# Nanobody substitutions against a PaaI family thioesterase

The target is a PaaI family thioesterase from Pseudomonadota.

Target sequence: MEYRAPDLTEQENFFGIEVPFMRLIGLRPCRIGSDECVTFLPIRHDLINSQGNMHGGTLLSVLDFTMSAAARSHEPYCFSVATINLNTQFLEYARKDITIVGKCIKRGKSISFCEGAVKTEGGRIIATATGVFKLFALPKSGV

Starting nanobody, numbered sequentially: DVQLQASGGGSVQAGGSLRLSCVASQNIEGIYELGWYRQVPGSQRERVALIEFKRTKYAGSVEGRFTISRDNAKNSIYLQMNNLKPEDSAVYYCRANLGRAYWGQGTQVTVSS

Structure prediction before any mutation:
């Protein structure tokens, strides 16, 4: 029996950083800037729970990434981000592709406060989140 | 859904220049990846130039000769092609990645020696 590796997306960067777990999941960057980040996740069998719905861990992971990207959306290449807190409400099941929106509500000196939501194509809200993130300045390179 | 309308192709002598344009049906500000691809019949479509946020990337065969740019106010993406060579002849497609890829209809570039 031959084991086949997961079909990874064409995404080489995740808004200026490499994130192997997001590549494994197949998350796709869409938009970034003005304190907002949007990503897209095609549903796959490897991402569902035992009931056929998008796994809660998958939802948490893409919310965490998308909100942290919103936190650095003013200069995506200049910061790394560590999650301090992420709180999620799971409101509906998802059996289709999802869009994730993160918004940086307040950016302090090194701490950013963000909100996030997961939606289906029809606009139905699957999950909502709030989070607190710490930004670390990276050395500028090539600018 | 976003619709992309490509234009600016044509016939030109080797060493010449062309400027391709691609107009989007909605706001392109904030879109992380925009690009130009090209395809010769019987071959795979290849990446020519990309804009990723504020960084540009080019295929080695066009670096130094082609310049990709965007104008958010006009919802447009451009490809300035200088010092064109016969091997640059292809159909050129613009692309926007919004989780799903959206493609322009293509514009033919023909470079004669």
């Amino acid at each position: 029996m031959e084991y086949r590796a997961p079909d990874l997306t064409e995404q080489e960067n995740f808004f200026g950083i490499e994130v192997p777990f997001m590549r494994l999941i197949g998350l796709r960057p869409c938009r970034i800037g003005s304190d907002e980040c949007v990503t897209f996740l095609p549903i796959r069998h490897d991402l569902i729970n035992s009931q056929g719905n998008m796994h809660g861990g998958t939802l948490l992971s893409v919310l965490d990434f998308t909100m942290s990207a919103a936190a650095r959306s003013h200069e995506p290449y200049c910061f790394s981000v560590a999650t301090i807190n992420l709180n999620t409400q799971f409101l509906e099941y998802a059996r289709k592709d999802i869009t994730i929106v993160g918004k940086c509500i307040k950016r302090g000196k090194s701490i950013s406060f963000c909100e996030g939501a997961v939606k289906t194509e029809g606009g139905r809200i699957i999950a909502t989140a709030t989070g607190v993130f710490k930004l670390f300045a990276l050395p500028k390179s090539g600018v | 859904d976003v619709q992309l309308q490509a234009s600016g192709g044509g016939s030109v002598q080797a060493g010449g220049s062309l400027r391709l344009s691609c107009v989007a049906s909605q706001n392109i500000e904030g879109i992380y990846e925009l690009g130009w691809y090209r395809q010769v019949p019987g071959s795979q479509r290849e990446r020519v130039a990309l804009i990723e946020f504020k960084r540009t990337k080019y295929a080695g065969s066009v670096e130094g000769r082609f310049t990709i740019s965007r104008d958010n106010a006009k919802n447009s993406i451009y490809l300035q092609m200088n010092n064109l060579k016969p091997e640059d002849s292809a159909v050129y497609y613009c692309r926007a990645n919004l989780g799903r890829a959206y493609w322009g209809q293509g514009t033919q570039v023909t470079v004669s020696s």

All structures and binding outcomes here are computed, not measured.

## Mutant 1

Does R55P/N97L/L98F improve predicted binding over the starting baseline?

Result: No, it makes predicted binding far worse. In the baseline, binder R55 rests on target Y77, binder L98 lies against target R31, and binder N97 grazes target P29 and C30. The mutant has no reliable pose, so the cause is unclear.

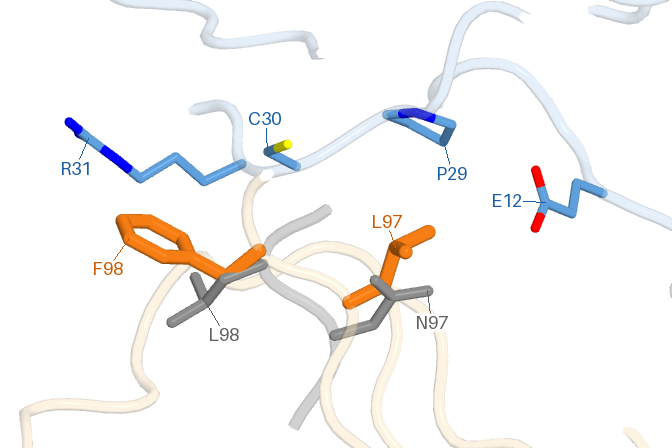
N97L/L98F, with old side chains gray, new ones orange, and target P29, C30 and R31 blue. Each close-up shows one of several predicted models, with close polar atoms joined by dashes; the discussion ignores those that don't recur across predictions.

## Mutant 2

What does G30Y/F53L do to the modelled interaction?

Result: It tightens the modelled interaction and becomes the baseline. Binder Y30 keeps glycine's backbone hydrogen bond with target I32 and adds packing against I32, G33 and S34. Binder L53 covers target I32, P76 and Y77, as phenylalanine does. The added surface plausibly outweighs the contacts binder E29 and I31 lose with target R31, though neither substitution is tested alone.

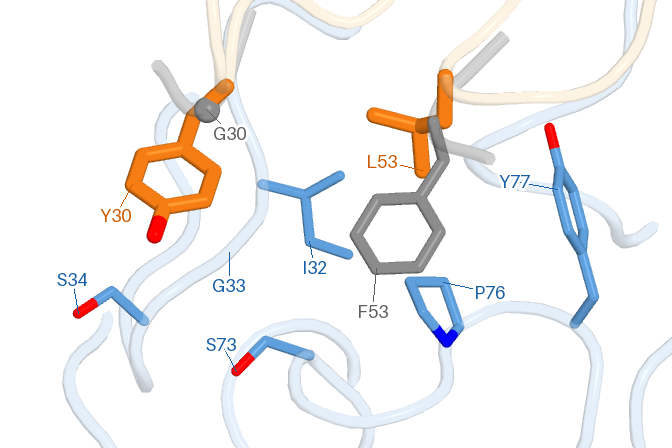
G30Y/F53L beside target I32, G33, S34, P76 and Y77.

## Mutant 3

Is N97Y/G99P predicted to be worse at binding than the baseline?

Result: Yes, far worse. Binder Y97 gains packing against target R28 and C30, and binder P99 against target F40. However, the pose moves, the backbone hydrogen bond to target R28 disappears, and binder R100 leaves target F40 and D97. Proline's rigid backbone, which lacks an amide hydrogen, may be responsible.

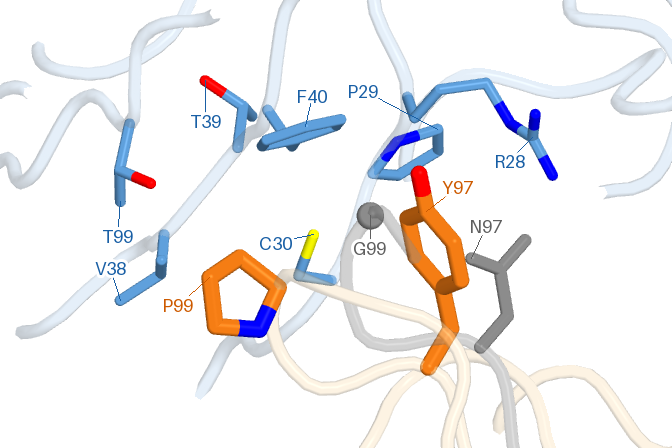
N97Y/G99P near target R28, C30 and F40.

## Mutant 4

Is Y32F/L53W/L98N expected to be a poorer binder than the baseline?

Result: Yes, a much poorer one, with no dependable pose. Baseline Y32 lies against target F15 and P29 and hydrogen-bonds to the backbones of G16 and C30. Phenylalanine lacks the hydroxyl for the G16 bond, while tryptophan may crowd the patch around target P76.

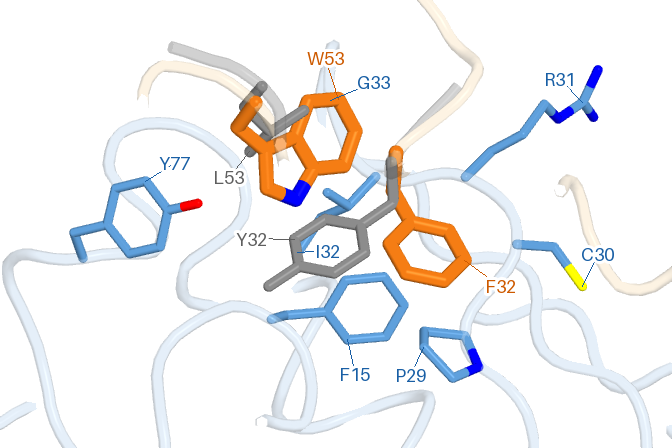
Y32F/L53W laid onto the baseline pose near target F15, P29, I32 and Y77.

## Mutant 5

How does predicted affinity change with Y32Q/L50W/L98S/G99A?

Result: Predicted affinity falls sharply, and the binder's placement becomes uncertain. Glutamine removes the ring that meets target F15, and tryptophan adds bulk where binder L50 meets target L8. Either could hurt, but the four effects cannot be separated.

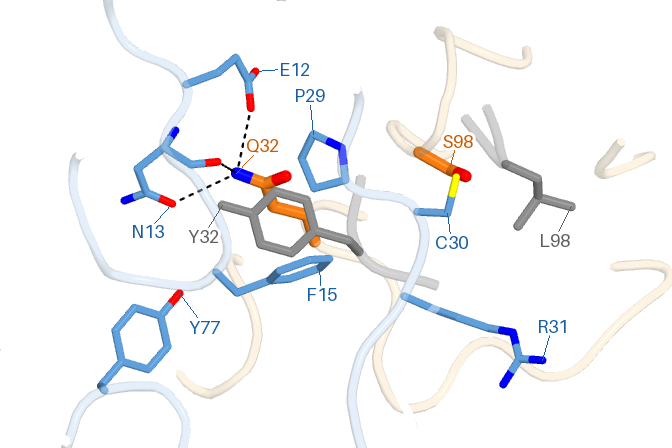
Y32Q/L98S near target F15, P29, C30 and R31.

## Mutant 6

Does L53W/A59E/L98M/R100W affect how the nanobody binds?

Result: It seems to: predicted binding weakens greatly, leaving no trustworthy pose. Binder W100 cannot reproduce arginine's salt bridge with target D97, and binder W53 may be too large for its site. Other mutants tolerate losing that bridge, so its loss alone is an unlikely explanation.

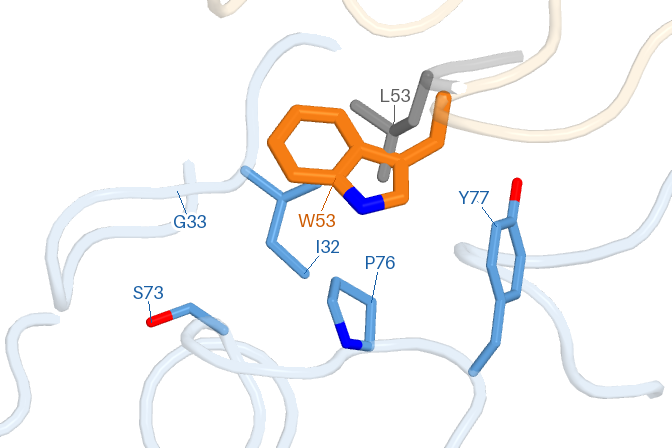
L53W laid onto the baseline pose beside target I32, P76 and Y77.

## Mutant 7

Does Y30F/E33D/L50A/L53F improve predicted binding?

Result: No, it makes predicted binding much worse. Both phenylalanines retain their predecessors' contacts, and binder position 33 has no steady partner before or after. The short binder A50 loses leucine's contact with target L8 and the pose shifts, but the contacts do not fully explain so large a drop.

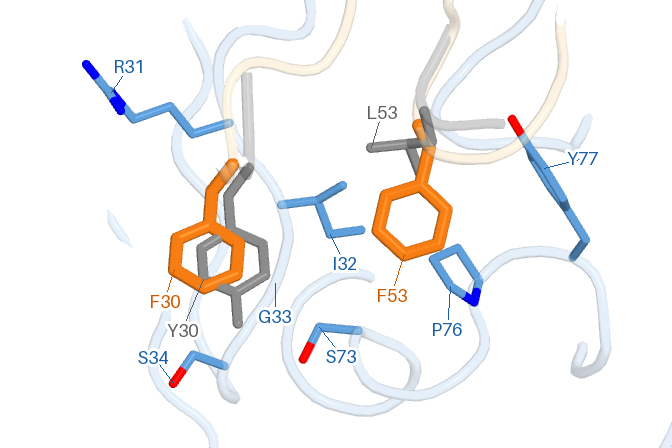
Y30F/L53F beside target I32, G33, S34, P76 and Y77.

## Mutant 8

What does Y32K/E33Y/L50S/E52K do to the modelled interaction?

Result: It loosens the modelled interaction severely, and no convincing pose emerges. One lysine replaces the ring against target F15, and another reverses the charge of binder E52, whose backbone bonds to target Y77. Placing a charge against nonpolar F15 is probably costly.

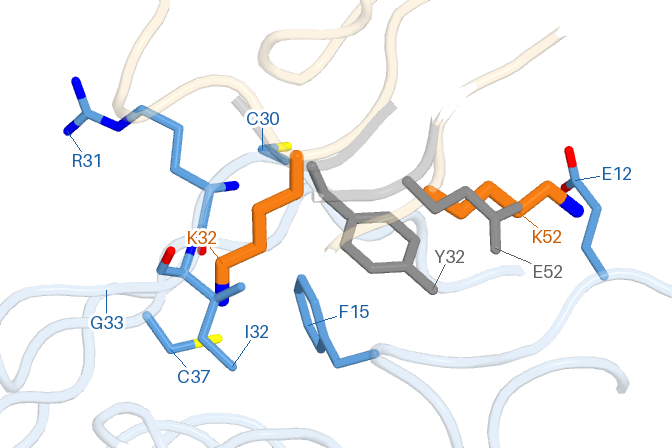
Y32K/E52K laid onto the baseline pose near target E12, F15, C30 and I32.

## Mutant 9

Is Y30F/L53R/A59K/G99K predicted to be worse at binding than the baseline?

Result: No, they are comparable, and the baseline stays. In a shifted pose, binder R53 keeps target P76 but trades I32 and Y77 for a hydrogen bond to the S73 backbone. Binder K99 retains its backbone bond to target R28, reaches F40 and forms a salt bridge with E121. Binder R100 loses target F40 and D97, so gains and losses may cancel.

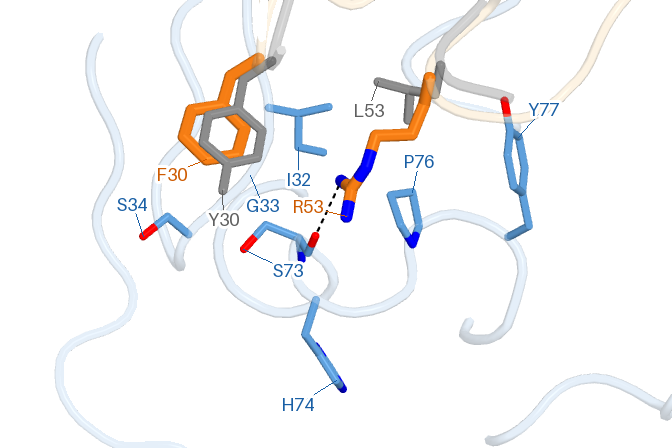
Y30F/L53R beside target I32, S34, S73 and P76.

## Mutant 10

Is Y58F/N97G/G99I/R100Y expected to be a poorer binder than the baseline?

Result: Yes, far poorer, and it cannot be placed reliably. Baseline G99 bonds to target R28 through its backbone, while binder R100 engages target F40 and D97. A branched isoleucine and a newly flexible glycine might distort this CDR3 loop.

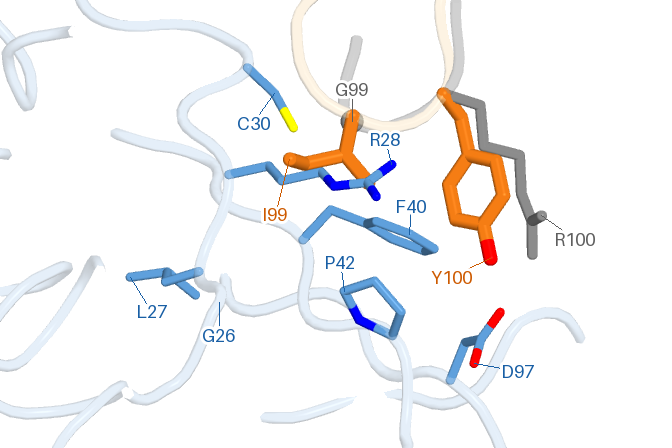
G99I/R100Y laid onto the baseline pose near target R28, F40 and D97.

## Mutant 11

How does predicted affinity change with E33M/L50W/L98Y/G99F?

Result: Predicted affinity falls steeply. Large rings replace binder L50, beside target L8, and binder L98 and G99, near target R28 and C30. Crowding is plausible, but there is no dependable pose to confirm it.

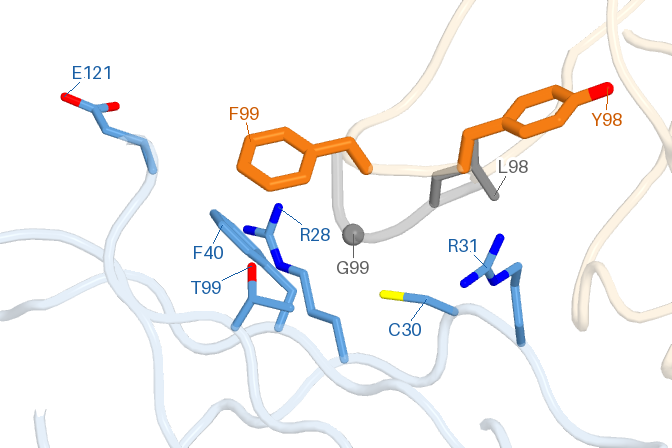
L98Y/G99F laid onto the baseline pose near target R28, C30, R31 and F40.

## Mutant 12

Does K57N/L98Q affect how the nanobody binds?

Result: It seems to: predicted binding weakens drastically, and the pose becomes uncertain. Baseline K57 only brushes target P6 and L8, and binder L98 only brushes target C30, R31 and F40. Such light contacts do not explain the loss.

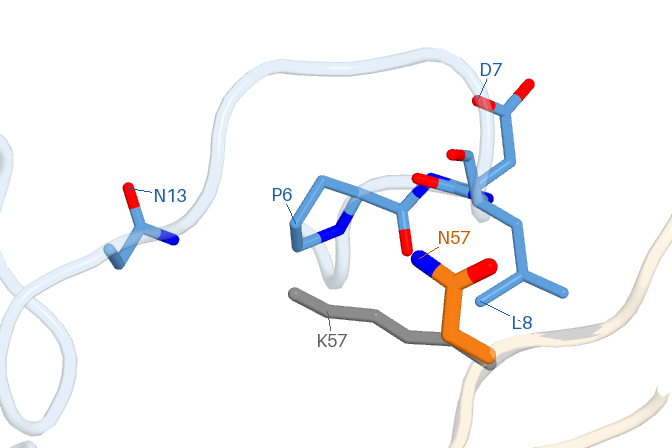
K57N laid onto the baseline pose near target P6, L8 and N13.

## Mutant 13

Does Y30G/L98Y improve predicted binding?

Result: No, it makes predicted binding far worse. Binder G30 keeps the backbone bond with target I32 but gives up packing on I32, G33 and S34. Binder E29 and I31 regain target R31, while binder Y98 merely skims the target. Lost packing probably contributes, though L98Y may too.

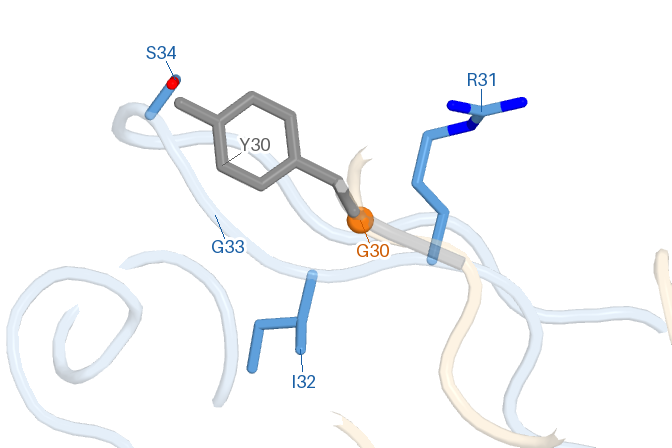
Y30G beside target R31, I32, G33 and S34.

## Mutant 14

What does Y30T/L53I/G99A do to the modelled interaction?

Result: It tightens the modelled interaction, and all three substitutions enter the baseline. Binder T30 keeps the backbone bond, packs against target R31, I32 and G33, and hydrogen-bonds to R31 through its hydroxyl. Binder A99 preserves the bond to target R28 and sets its methyl against F40, while binder L98 settles onto target C30. These gains apparently outweigh binder I53 losing target P76 and Y77, and binder R100 losing target F40 and D97.

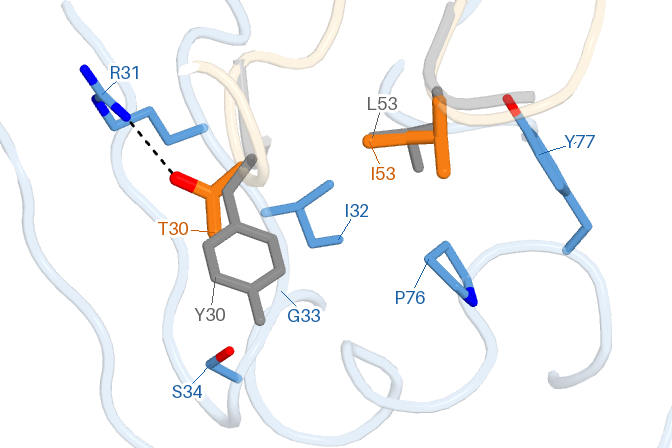
Y30T/L53I beside target R31, I32, G33, P76 and Y77.

## Mutant 15

Is L50I/E52Q/I53L/R100Y predicted to be worse at binding than the baseline?

Result: No, it is predicted to be better, and it becomes the baseline. Binder Q52 keeps the backbone bond to target Y77, and its neutral amide adds a hydrogen bond to target N13. Binder L53 recovers target P76 and Y77, and binder Y100 puts a ring against target F40, where arginine had no steady contact. Binder I50 leaves target L8, the pose shifts, and binder Y32 gains a hydrogen bond to target Y77. No single substitution can take the credit.

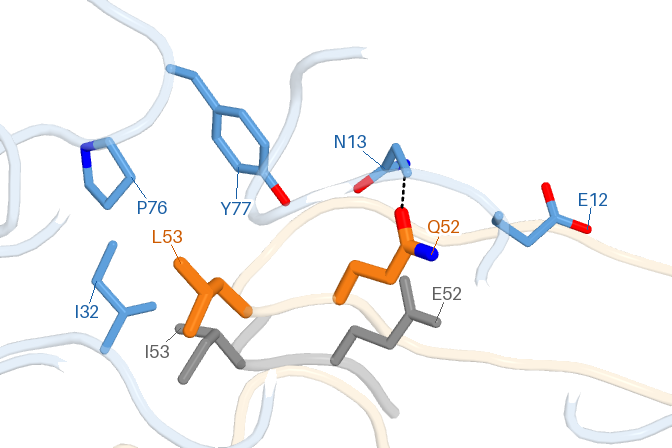
E52Q/I53L beside target N13, I32, P76 and Y77.

## Mutant 16

Is Y32M/L53P expected to be a poorer binder than the baseline?

Result: Yes, much poorer, with no credible pose. Baseline Y32 now packs against target F15 and I32, and its side chain hydrogen-bonds to target N13, G16 and Y77. Methionine offers neither ring nor hydroxyl, and proline may bend CDR2 away from target P76 and Y77.

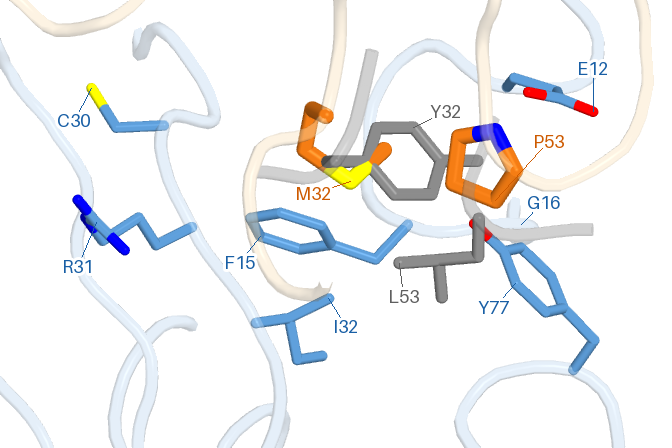
Y32M/L53P near target F15, G16, I32 and Y77.

## Mutant 17

How does predicted affinity change with Y32I/R95K/Y100L?

Result: Predicted affinity falls heavily, and the pose is unresolved. Binder R95 has no steady target partner, so the likelier cause is losing the rings against target F15 and F40, along with binder Y32's hydroxyl.

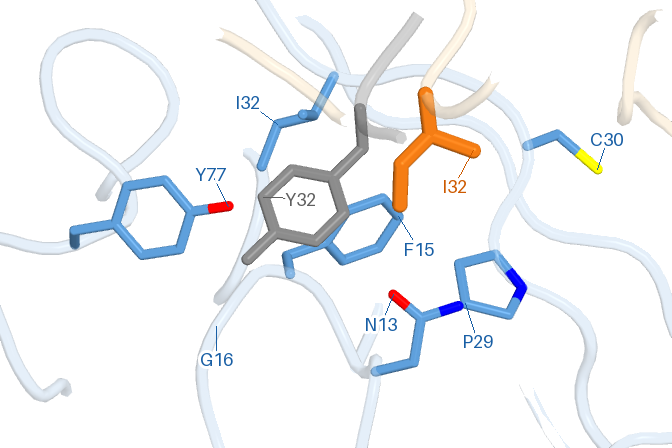
Y32I near target N13, F15, G16 and Y77.

## What the predictions favor

The best design is mutant 15, predicted to bind far better than the start, with a confidently modelled interface. Its net substitutions are G30T/L50I/E52Q/F53L/G99A/R100Y.

Final sequence: DVQLQASGGGSVQAGGSLRLSCVASQNIETIYELGWYRQVPGSQRERVAIIQLKRTKYAGSVEGRFTISRDNAKNSIYLQMNNLKPEDSAVYYCRANLAYAYWGQGTQVTVSS

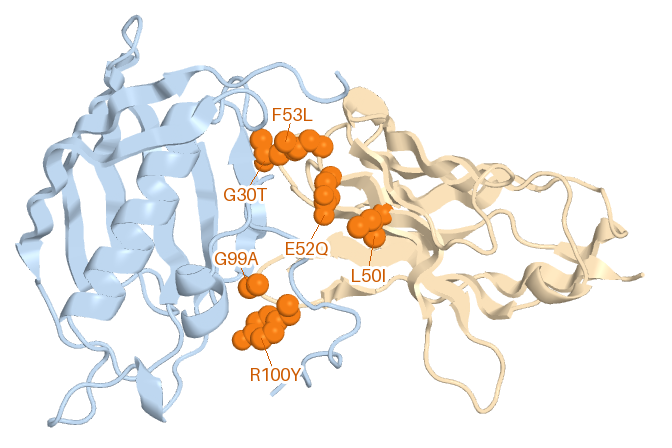
The final complex, with the target pale blue, the binder pale orange and side chains differing from the start as orange spheres.

The predictions favor a CDR1 whose backbone pairs with the target strand at C30 and I32. They favor tyrosine at binder position 32, with a ring for target F15 and a hydroxyl for target N13, G16 and Y77. Binder position 30 suits a side chain that packs along the strand, with threonine also bonding to target R31.

In CDR2, they favor binder Q52 as a polar partner for target N13, and binder L53 on the hydrophobic patch of target I32, P76 and Y77. Nearby, binder R55 rests on target Y77, and binder K57 and framework R47 form salt bridges with target E12. In CDR3, they favor binder L98 against target C30, a small A99 preserving the backbone bond to target R28, and an aromatic Y100 against target F40. A salt bridge to target D97 appears dispensable.

The predictions argue against replacing binder Y32 or L98, putting tryptophan at 50 or 53, or introducing proline at 53, 55 or 99. Every such mutant fares far worse, although each also carries other substitutions, so these warnings remain inferences.